The antibody covers a largely helical, arginine-rich surface of its target, a DNA endonuclease I-HmuI-like NUMOD-like domain-containing protein from unclassified Caudoviricetes. Nothing here has been assayed: all structures and effects on binding are computed.

Target sequence: MTLPVVGVSIATGERFTYPSIAAACREGGFQDDCVALCVKGLARHHAGFKWHEEGKEDQAPTPSPQVMAVAELRNAGHTNREIAAIMGVSYGQIRVYAARAVVAGLCKSRKKGERV

Starting antibody variable domains: VH: EVKLHQSGAELVNPGASVKISCKAPGYTFTNYYMEWVKQRPGHGLEWIGEIDPSKGNTNYNEKFKDKATFTADTSSNTAYMQLSSLTSDDSAVYYCAKEEFDYWGQGTTVTVSS VL: DIELTQSPSSMYASLGERVTITCKASQDIEQVLNWFQQKPGKSPKTLIYHATILEDGVPSRFSGSGSGQDYSLIISSLEFEDMGIYYCLQLNEDPLTFGGGTKLELK

Predicted starting complex, target first:
Amino acid sequence: MTLPVVGVSIATGERFTYPSIAAACREGGFQDDCVALCVKGLARHHAGFKWHEEGKEDQAPTPSPQVMAVAELRNAGHTNREIAAIMGVSYGQIRVYAARAVVAGLCKSRKKGERV
Amino acid sequence: EVKLHQSGAELVNPGASVKISCKAPGYTFTNYYMEWVKQRPGHGLEWIGEIDPSKGNTNYNEKFKDKATFTADTSSNTAYMQLSSLTSDDSAVYYCAKEEFDYWGQGTTVTVSS
Amino acid sequence: DIELTQSPSSMYASLGERVTITCKASQDIEQVLNWFQQKPGKSPKTLIYHATILEDGVPSRFSGSGSGQDYSLIISSLEFEDMGIYYCLQLNEDPLTFGGGTKLELK
Repeated sequence: MTLPVVGVSIATGERFTYPSIAAACREGGFQDDCVALCVKGLARHHAGFKWHEEGKEDQAPTPSPQVMAVAELRNAGHTNREIAAIMGVSYGQIRVYAARAVVAGLCKSRKKGERV
Repeated sequence: EVKLHQSGAELVNPGASVKISCKAPGYTFTNYYMEWVKQRPGHGLEWIGEIDPSKGNTNYNEKFKDKATFTADTSSNTAYMQLSSLTSDDSAVYYCAKEEFDYWGQGTTVTVSS
Repeated sequence: DIELTQSPSSMYASLGERVTITCKASQDIEQVLNWFQQKPGKSPKTLIYHATILEDGVPSRFSGSGSGQDYSLIISSLEFEDMGIYYCLQLNEDPLTFGGGTKLELK
């Protein structure tokens, strides 16, 4: 499934829409993995542009790399206690990252029954 | 089914100690932190701290670090809180709660006699 | 320590009324906040976690909103069974801290 993306120029505010990340790569010369990181909230910008899924370009700032890492580990089935051990980070900090990940829609809440 | 069951009410003398149990069947006990909370009559709720029941690591609210001691027994799926050097200020209802406070015990009333 | 200030401290409301209870944090807590209900003689029960996410089995008339320092619990149409004391809890920073509570009584 293709995902339309929008690049918003940091310098000028000019917007460029592509029907997919692959199209941004082919037509705009952008790096597809870097655009993907921006759309997923893992990077702030690439090649002088902020990158968004089309329709989401005016949304709140993207989550930090730590929040994204916690989200990935939760989606793999790990508990917050396990994630603290895996990442070498305090349990209290993992609790905060997990809450931010859930609020951002990056992983599901433990209470919705999608976990072990 | 997750159900946290706490030990019964305690009437104790000043200066004594009490140990409250929290039996936690219905989920993998060692996968989640256990939280402890104090509620005095007519007062709000205070967080006492938490324990990793697998490793025994504890994190205490500084206010309670010299009052409360947490332990856990993984063979019986039971968490414990010991309160020491009891005074009238320790008279309260004490709760255990599973990580993220999704399940609470029924509470244990501790009354410190005069 | 993060201070949570709930408003009002107590209130009366009629069946079917829309009820709003607020929780103001002394600093930005980034939606790392839970709401609880405690009925007389019972332990607290979680209603909302992460500021906006309804706990399974909680009636859809309950909702949560807010960000930054300002949070609200909303009951869209008050039911008889909704009487009790409501608490907010921030989990953004140790020590975890609770609001002072809001007592909700029927008029």

Numbering is sequential along each chain. Antibody residues are marked heavy or light, and all others are the target's. Each design makes swaps in the incumbent, the best design so far.

## Design 1

Should we worry that heavy Tyr33Ile, heavy Glu35Asp and light Leu96Glu might wreck binding?

Yes, binding is predicted to worsen greatly. In the incumbent, heavy Tyr33 rests against target Arg81 and Tyr91, while Arg95 forms a salt bridge with heavy Glu35 and touches light Leu96. The variant has no reliable pose, so losing the ring, shortening the acid and charging a nonpolar position all remain suspects.

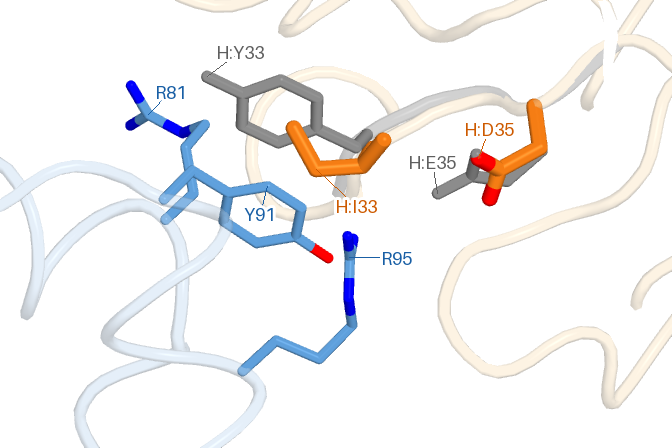
Heavy Tyr33Ile and Glu35Asp are overlaid on the incumbent's pose, with old side chains gray, new ones orange and target Arg81, Tyr91 and Arg95 blue. Only one of the repeated predictions is pictured each time, with dashes for its possible hydrogen bonds; the text counts only contacts that most of the models share.

## Design 2

Would light Tyr49Trp with light Asp56Trp bind better or worse than the incumbent?

Worse, by prediction. Light Tyr49, a framework residue, hydrogen-bonds to target Ser109, and light Asp56 grazes Lys111 and Lys112. Bulky tryptophans may crowd this loop, though their placement is uncertain.

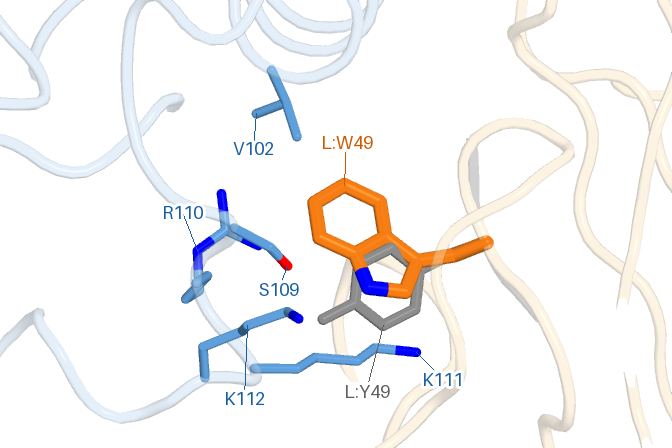
Light Tyr49Trp is overlaid on the earlier pose beside target Val102, Ser109 and Lys112.

## Design 3

Do heavy Glu100Arg and light Leu91Glu leave binding better or worse?

Far worse, as modelled. The incumbent's heavy Glu100 hydrogen-bonds to target Asn80, and light Leu91 lies against Arg95. No dependable pose emerges, but the basic surface may repel the new arginine, and glutamate may poorly replace leucine's nonpolar contact.

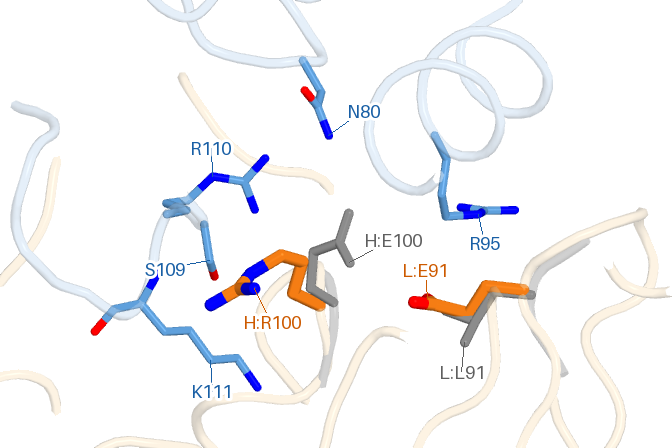
Heavy Glu100Arg and light Leu91Glu are overlaid on the earlier pose near target Asn80, Arg95 and Arg110.

## Design 4

Is heavy Tyr33Phe with heavy Lys55Asp affinity-enhancing, affinity-reducing or neutral?

Strongly affinity-reducing, in the prediction. Heavy Tyr33 loses its hydroxyl beside target Arg81 and Tyr91, while heavy Lys55, which only brushes Ala85, reverses charge. The variant cannot be placed reliably, and the old contacts do not explain so large a drop.

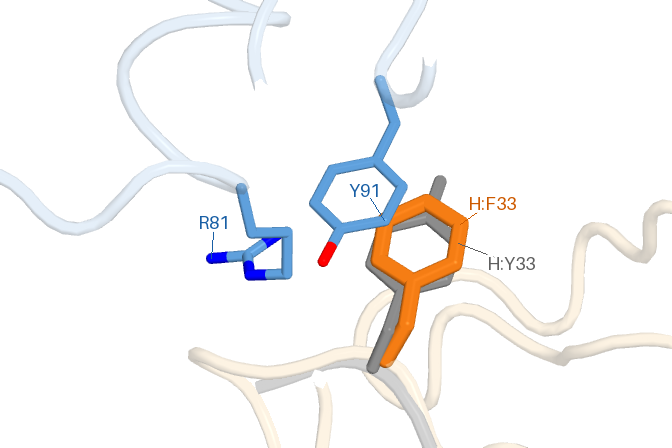
Heavy Tyr33Phe is overlaid on the earlier pose beside target Arg81 and Tyr91.

## Design 5

Would heavy Asp52Pro with light Asp94Val be preferred over the incumbent?

No, the incumbent is expected to bind far better. Heavy Asp52 forms a salt bridge with target Arg81, as light Asp94 does with Arg95. Neither replacement carries a charge, which may explain the decline, although the new pose is unresolved.

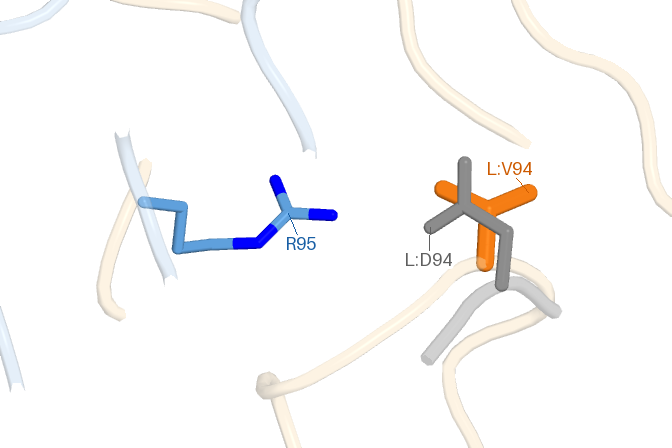
Light Asp94Val is overlaid on the earlier pose beside target Arg95.

## Design 6

Is there reason to fear that heavy Ser54Tyr and light Tyr49Thr spoil binding?

No, they are predicted to enhance it. Heavy Ser54 hardly reaches target Arg81, whereas tyrosine settles against it, offering a ring suited to arginine's flat, charged end. Light Thr49 gives up the hydrogen bond to Ser109 and only skims it, while light His50 gains contact with Val103. Either swap could be responsible, and both enter the new incumbent.

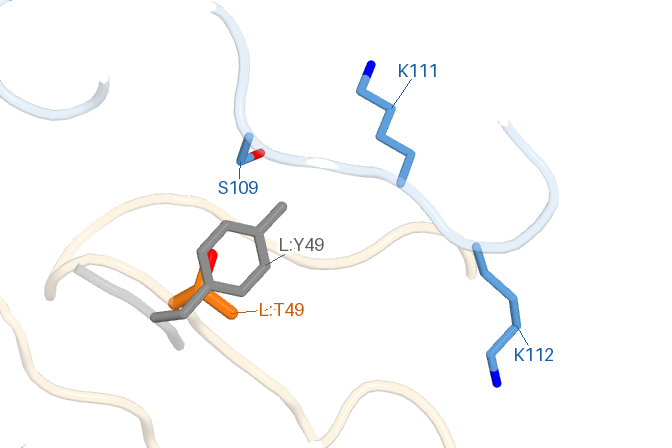
Light Tyr49Thr appears with target Ser109, Lys111 and Lys112.

## Design 7

Would heavy Tyr32Phe with light Asp94Ser bind better or worse than the incumbent?

Much worse, by computation, and without a trustworthy pose. Heavy Tyr32 leans on target Thr79, and light Asp94 pairs with Arg95. Removing that aspartate again accompanies a steep decline, suggesting its charge matters, though it is never swapped alone.

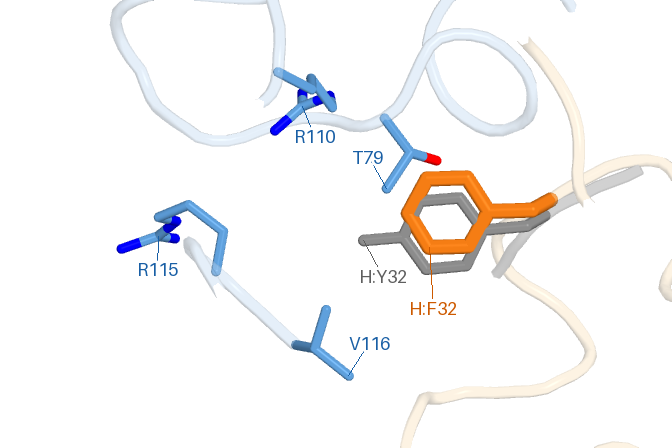
Heavy Tyr32Phe is overlaid on the earlier pose near target Thr79, Arg110 and Arg115.

## Design 8

Is binding better or worse after heavy Tyr54Arg and light Leu96Pro?

Far worse, the prediction says. Heavy Tyr54 lies against target Arg81, and light Leu96 against Arg95. With the new pose uncertain, repulsion between arginines and distortion of the light loop by proline are both plausible.

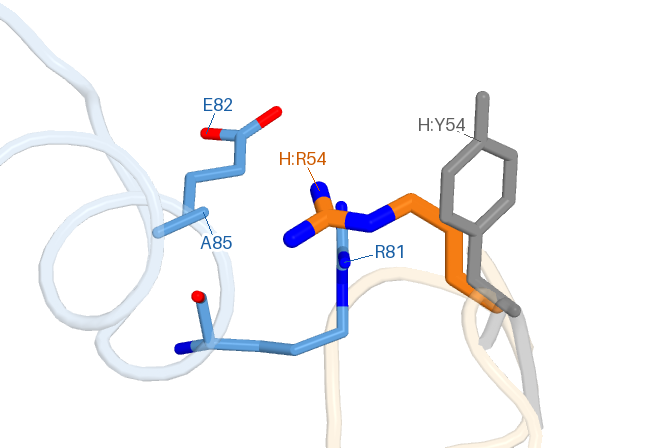
Heavy Tyr54Arg is overlaid on the earlier pose near target Arg81, Glu82 and Ala85.

## Design 9

Does heavy Lys55Leu with light Glu30Leu count as affinity-enhancing, affinity-reducing or neutral?

Affinity-reducing, as computed. Light Leu30 still touches target Arg100 but cannot keep glutamate's salt bridge. Heavy position 55 merely trades a glancing contact with Ala85 for another with Arg81, so the lost charge pair seems the likelier cause.

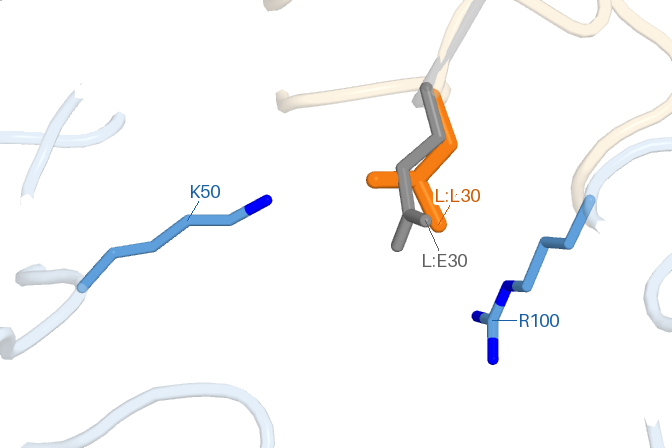
Light Glu30Leu appears with target Lys50 and Arg100, the old antibody overlaid on the new pose.

## Design 10

Would heavy Tyr33Asp with light Asn92Glu be preferable for engaging the target?

No, the incumbent's predicted binding is far better. Heavy Tyr33 contacts target Arg81 and Tyr91, and light Asn92 hydrogen-bonds to Arg100. The variant finds no convincing pose; extra negative charge near arginines apparently cannot substitute for these specific contacts.

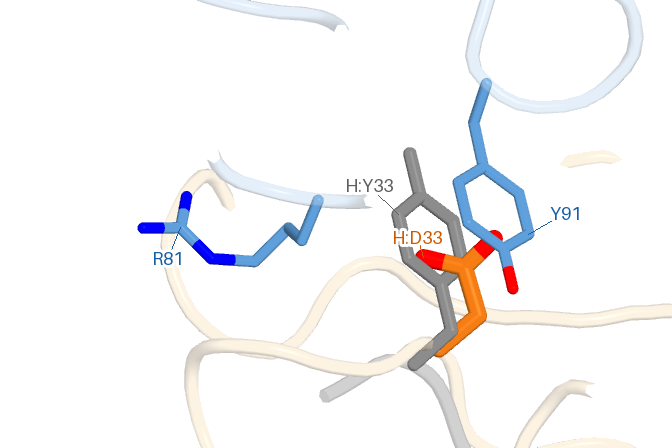
Heavy Tyr33Asp is overlaid on the earlier pose beside target Arg81 and Tyr91.

## Design 11

Should we be concerned that heavy Tyr32Arg and heavy Glu35Val might ruin binding?

Yes, a large loss is predicted. The swaps replace the ring touching target Thr79 with a positive charge and remove an acid paired with Arg95. Both could be unwelcome on a basic surface, but there is no reliable new pose to inspect.

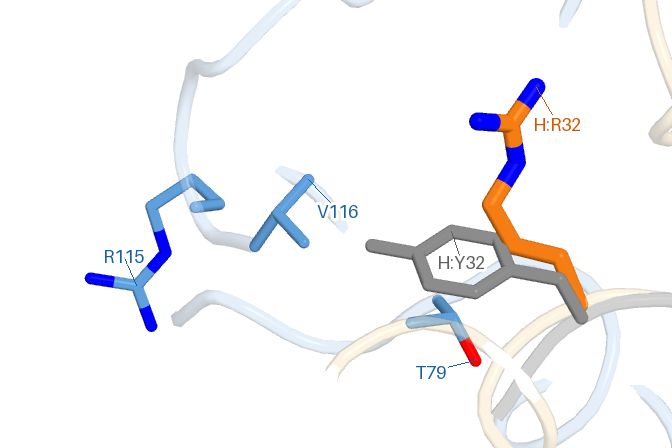
Heavy Tyr32Arg is overlaid on the earlier pose near target Thr79, Arg115 and Val116.

## Design 12

Would a design with heavy Tyr33Ile, Glu50Trp and Glu99Val bind better or worse than the incumbent?

Far worse, as modelled. Each original residue touches target Tyr91; heavy Glu99 also hydrogen-bonds to it, and heavy Glu50 pairs with Arg95. Rebuilding so much around Tyr91 probably spoils the fit, though the new arrangement is undetermined.

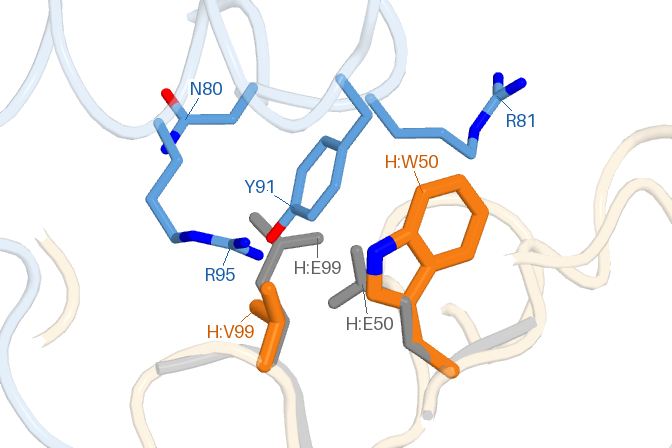
Heavy Glu99Val and Glu50Trp are overlaid on the earlier pose near target Asn80, Tyr91 and Arg95.

## Design 13

Do heavy Glu50Phe and heavy Asp102Glu leave binding better or worse?

Better, by prediction, and both join the incumbent. Heavy Phe50 keeps contact with target Tyr91 but forfeits the Arg95 salt bridge. Heavy Glu102 reaches Arg110, where the shorter aspartate has no lasting contact.

Elsewhere, heavy Glu35 gains a hydrogen bond to Tyr91, and heavy Glu99 redirects its own to Asn80. Light Glu30 gains a salt bridge to Arg44, while heavy Asp52 loses its bridge to Arg81. These trades single out neither swap.

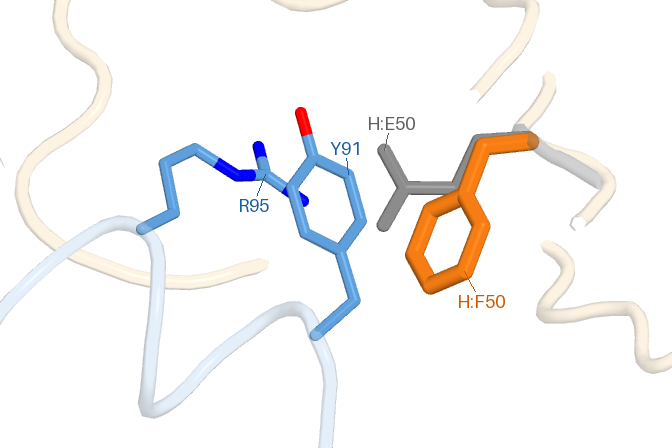
Heavy Glu50Phe appears with target Tyr91 and Arg95, the old antibody overlaid on the new pose.

## Design 14

Are heavy Thr28Asp, Asn31Arg and Phe50Glu together affinity-enhancing, affinity-reducing or neutral?

Affinity-enhancing, as computed, so this becomes the incumbent. Heavy Arg31 keeps asparagine's contacts with target Thr79, adding a hydrogen bond to the Gly77 backbone and a salt bridge to Glu82. Its length and charge seem suited to this acidic spot. Heavy Asp28 loses threonine's hydrogen bonding to Glu114.

Restored heavy Glu50 pairs with Arg95 again, and heavy Glu35, Asp52 and Glu99 return to their earlier bonding, while light Asp56 loses a salt bridge to Lys112. The reversal suggests that the phenylalanine is dispensable.

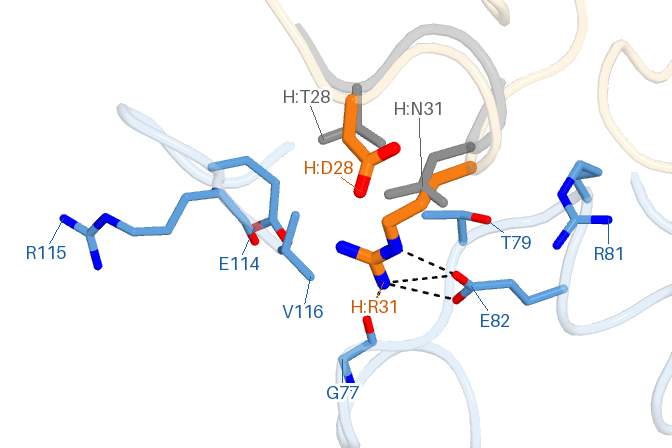
Heavy Asn31Arg and Thr28Asp appear with target Gly77, Thr79, Glu82 and Glu114.

## Design 15

Would heavy Arg31Ile with light Thr49Leu and light His50Ile be preferred over the incumbent?

No, the incumbent is predicted to bind far better. The pose shifts, and heavy Ile31 meets target Arg115 instead of Gly77, Thr79 and Glu82. Light Leu49 loses the faint Ser109 contact, while light Ile50 keeps Ala99 but trades Val102 and Val103 for Val96. Hydrogen bonds from heavy Thr30 to Arg81 and heavy Glu99 to Tyr91 also vanish. The replaced polar side chains may help hold the antibody in register.

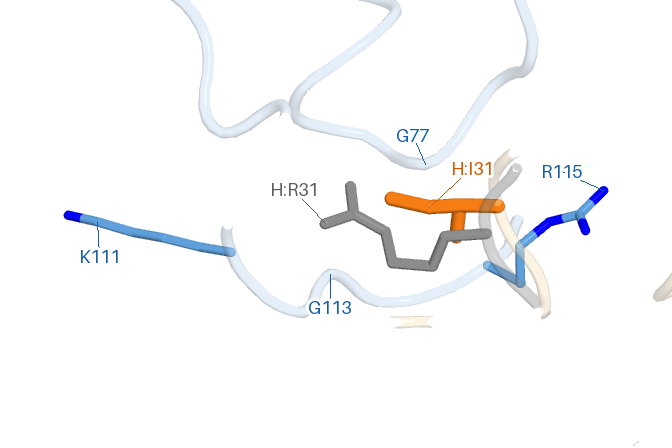
Heavy Arg31Ile appears with target Gly77 and Arg115, the old antibody overlaid on the new pose.

## What the predictions favor

Design 14 is best overall, with far better predicted binding than the start. It carries heavy Thr28Asp, Asn31Arg, Ser54Tyr and Asp102Glu, plus light Tyr49Thr.

Final sequence: VH: EVKLHQSGAELVNPGASVKISCKAPGYDFTRYYMEWVKQRPGHGLEWIGEIDPYKGNTNYNEKFKDKATFTADTSSNTAYMQLSSLTSDDSAVYYCAKEEFEYWGQGTTVTVSS VL: DIELTQSPSSMYASLGERVTITCKASQDIEQVLNWFQQKPGKSPKTLITHATILEDGVPSRFSGSGSGQDYSLIISSLEFEDMGIYYCLQLNEDPLTFGGGTKLELK

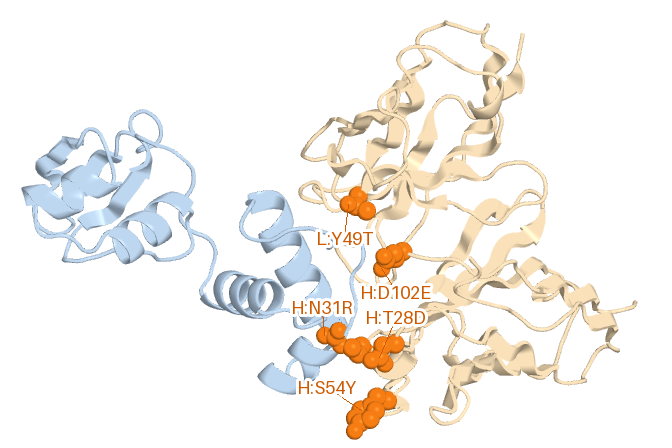
The final complex shows the target in pale blue, the antibody in pale orange and side chains differing from the start as orange spheres.

Because the swaps come in groups, preferences at single positions are inferences. The predictions favor precisely placed acids facing the target's arginines: heavy Glu35 and light Asp94 at Arg95, heavy Asp52 at Arg81, and light Glu30 at Arg100. Heavy Glu50 also pairs with Arg95, though phenylalanine is tolerated there.

They favor aromatic rings at heavy Tyr33 and Tyr54 against Arg81, and nonpolar light Leu91 and Leu96 alongside Arg95. Hydrogen-bonding side chains suit heavy Glu99 at Tyr91 and light Asn92 at Arg100. Heavy Arg31 supplies a long, positive side chain for Glu82, while light His50 covers Ala99, Val102 and Val103 beside a small light Thr49.

The predictions argue against replacing heavy Tyr33, stripping the charge from light Glu30 or Asp94, putting proline in contact loops, and adding acids at the expense of existing packing simply because the target is basic.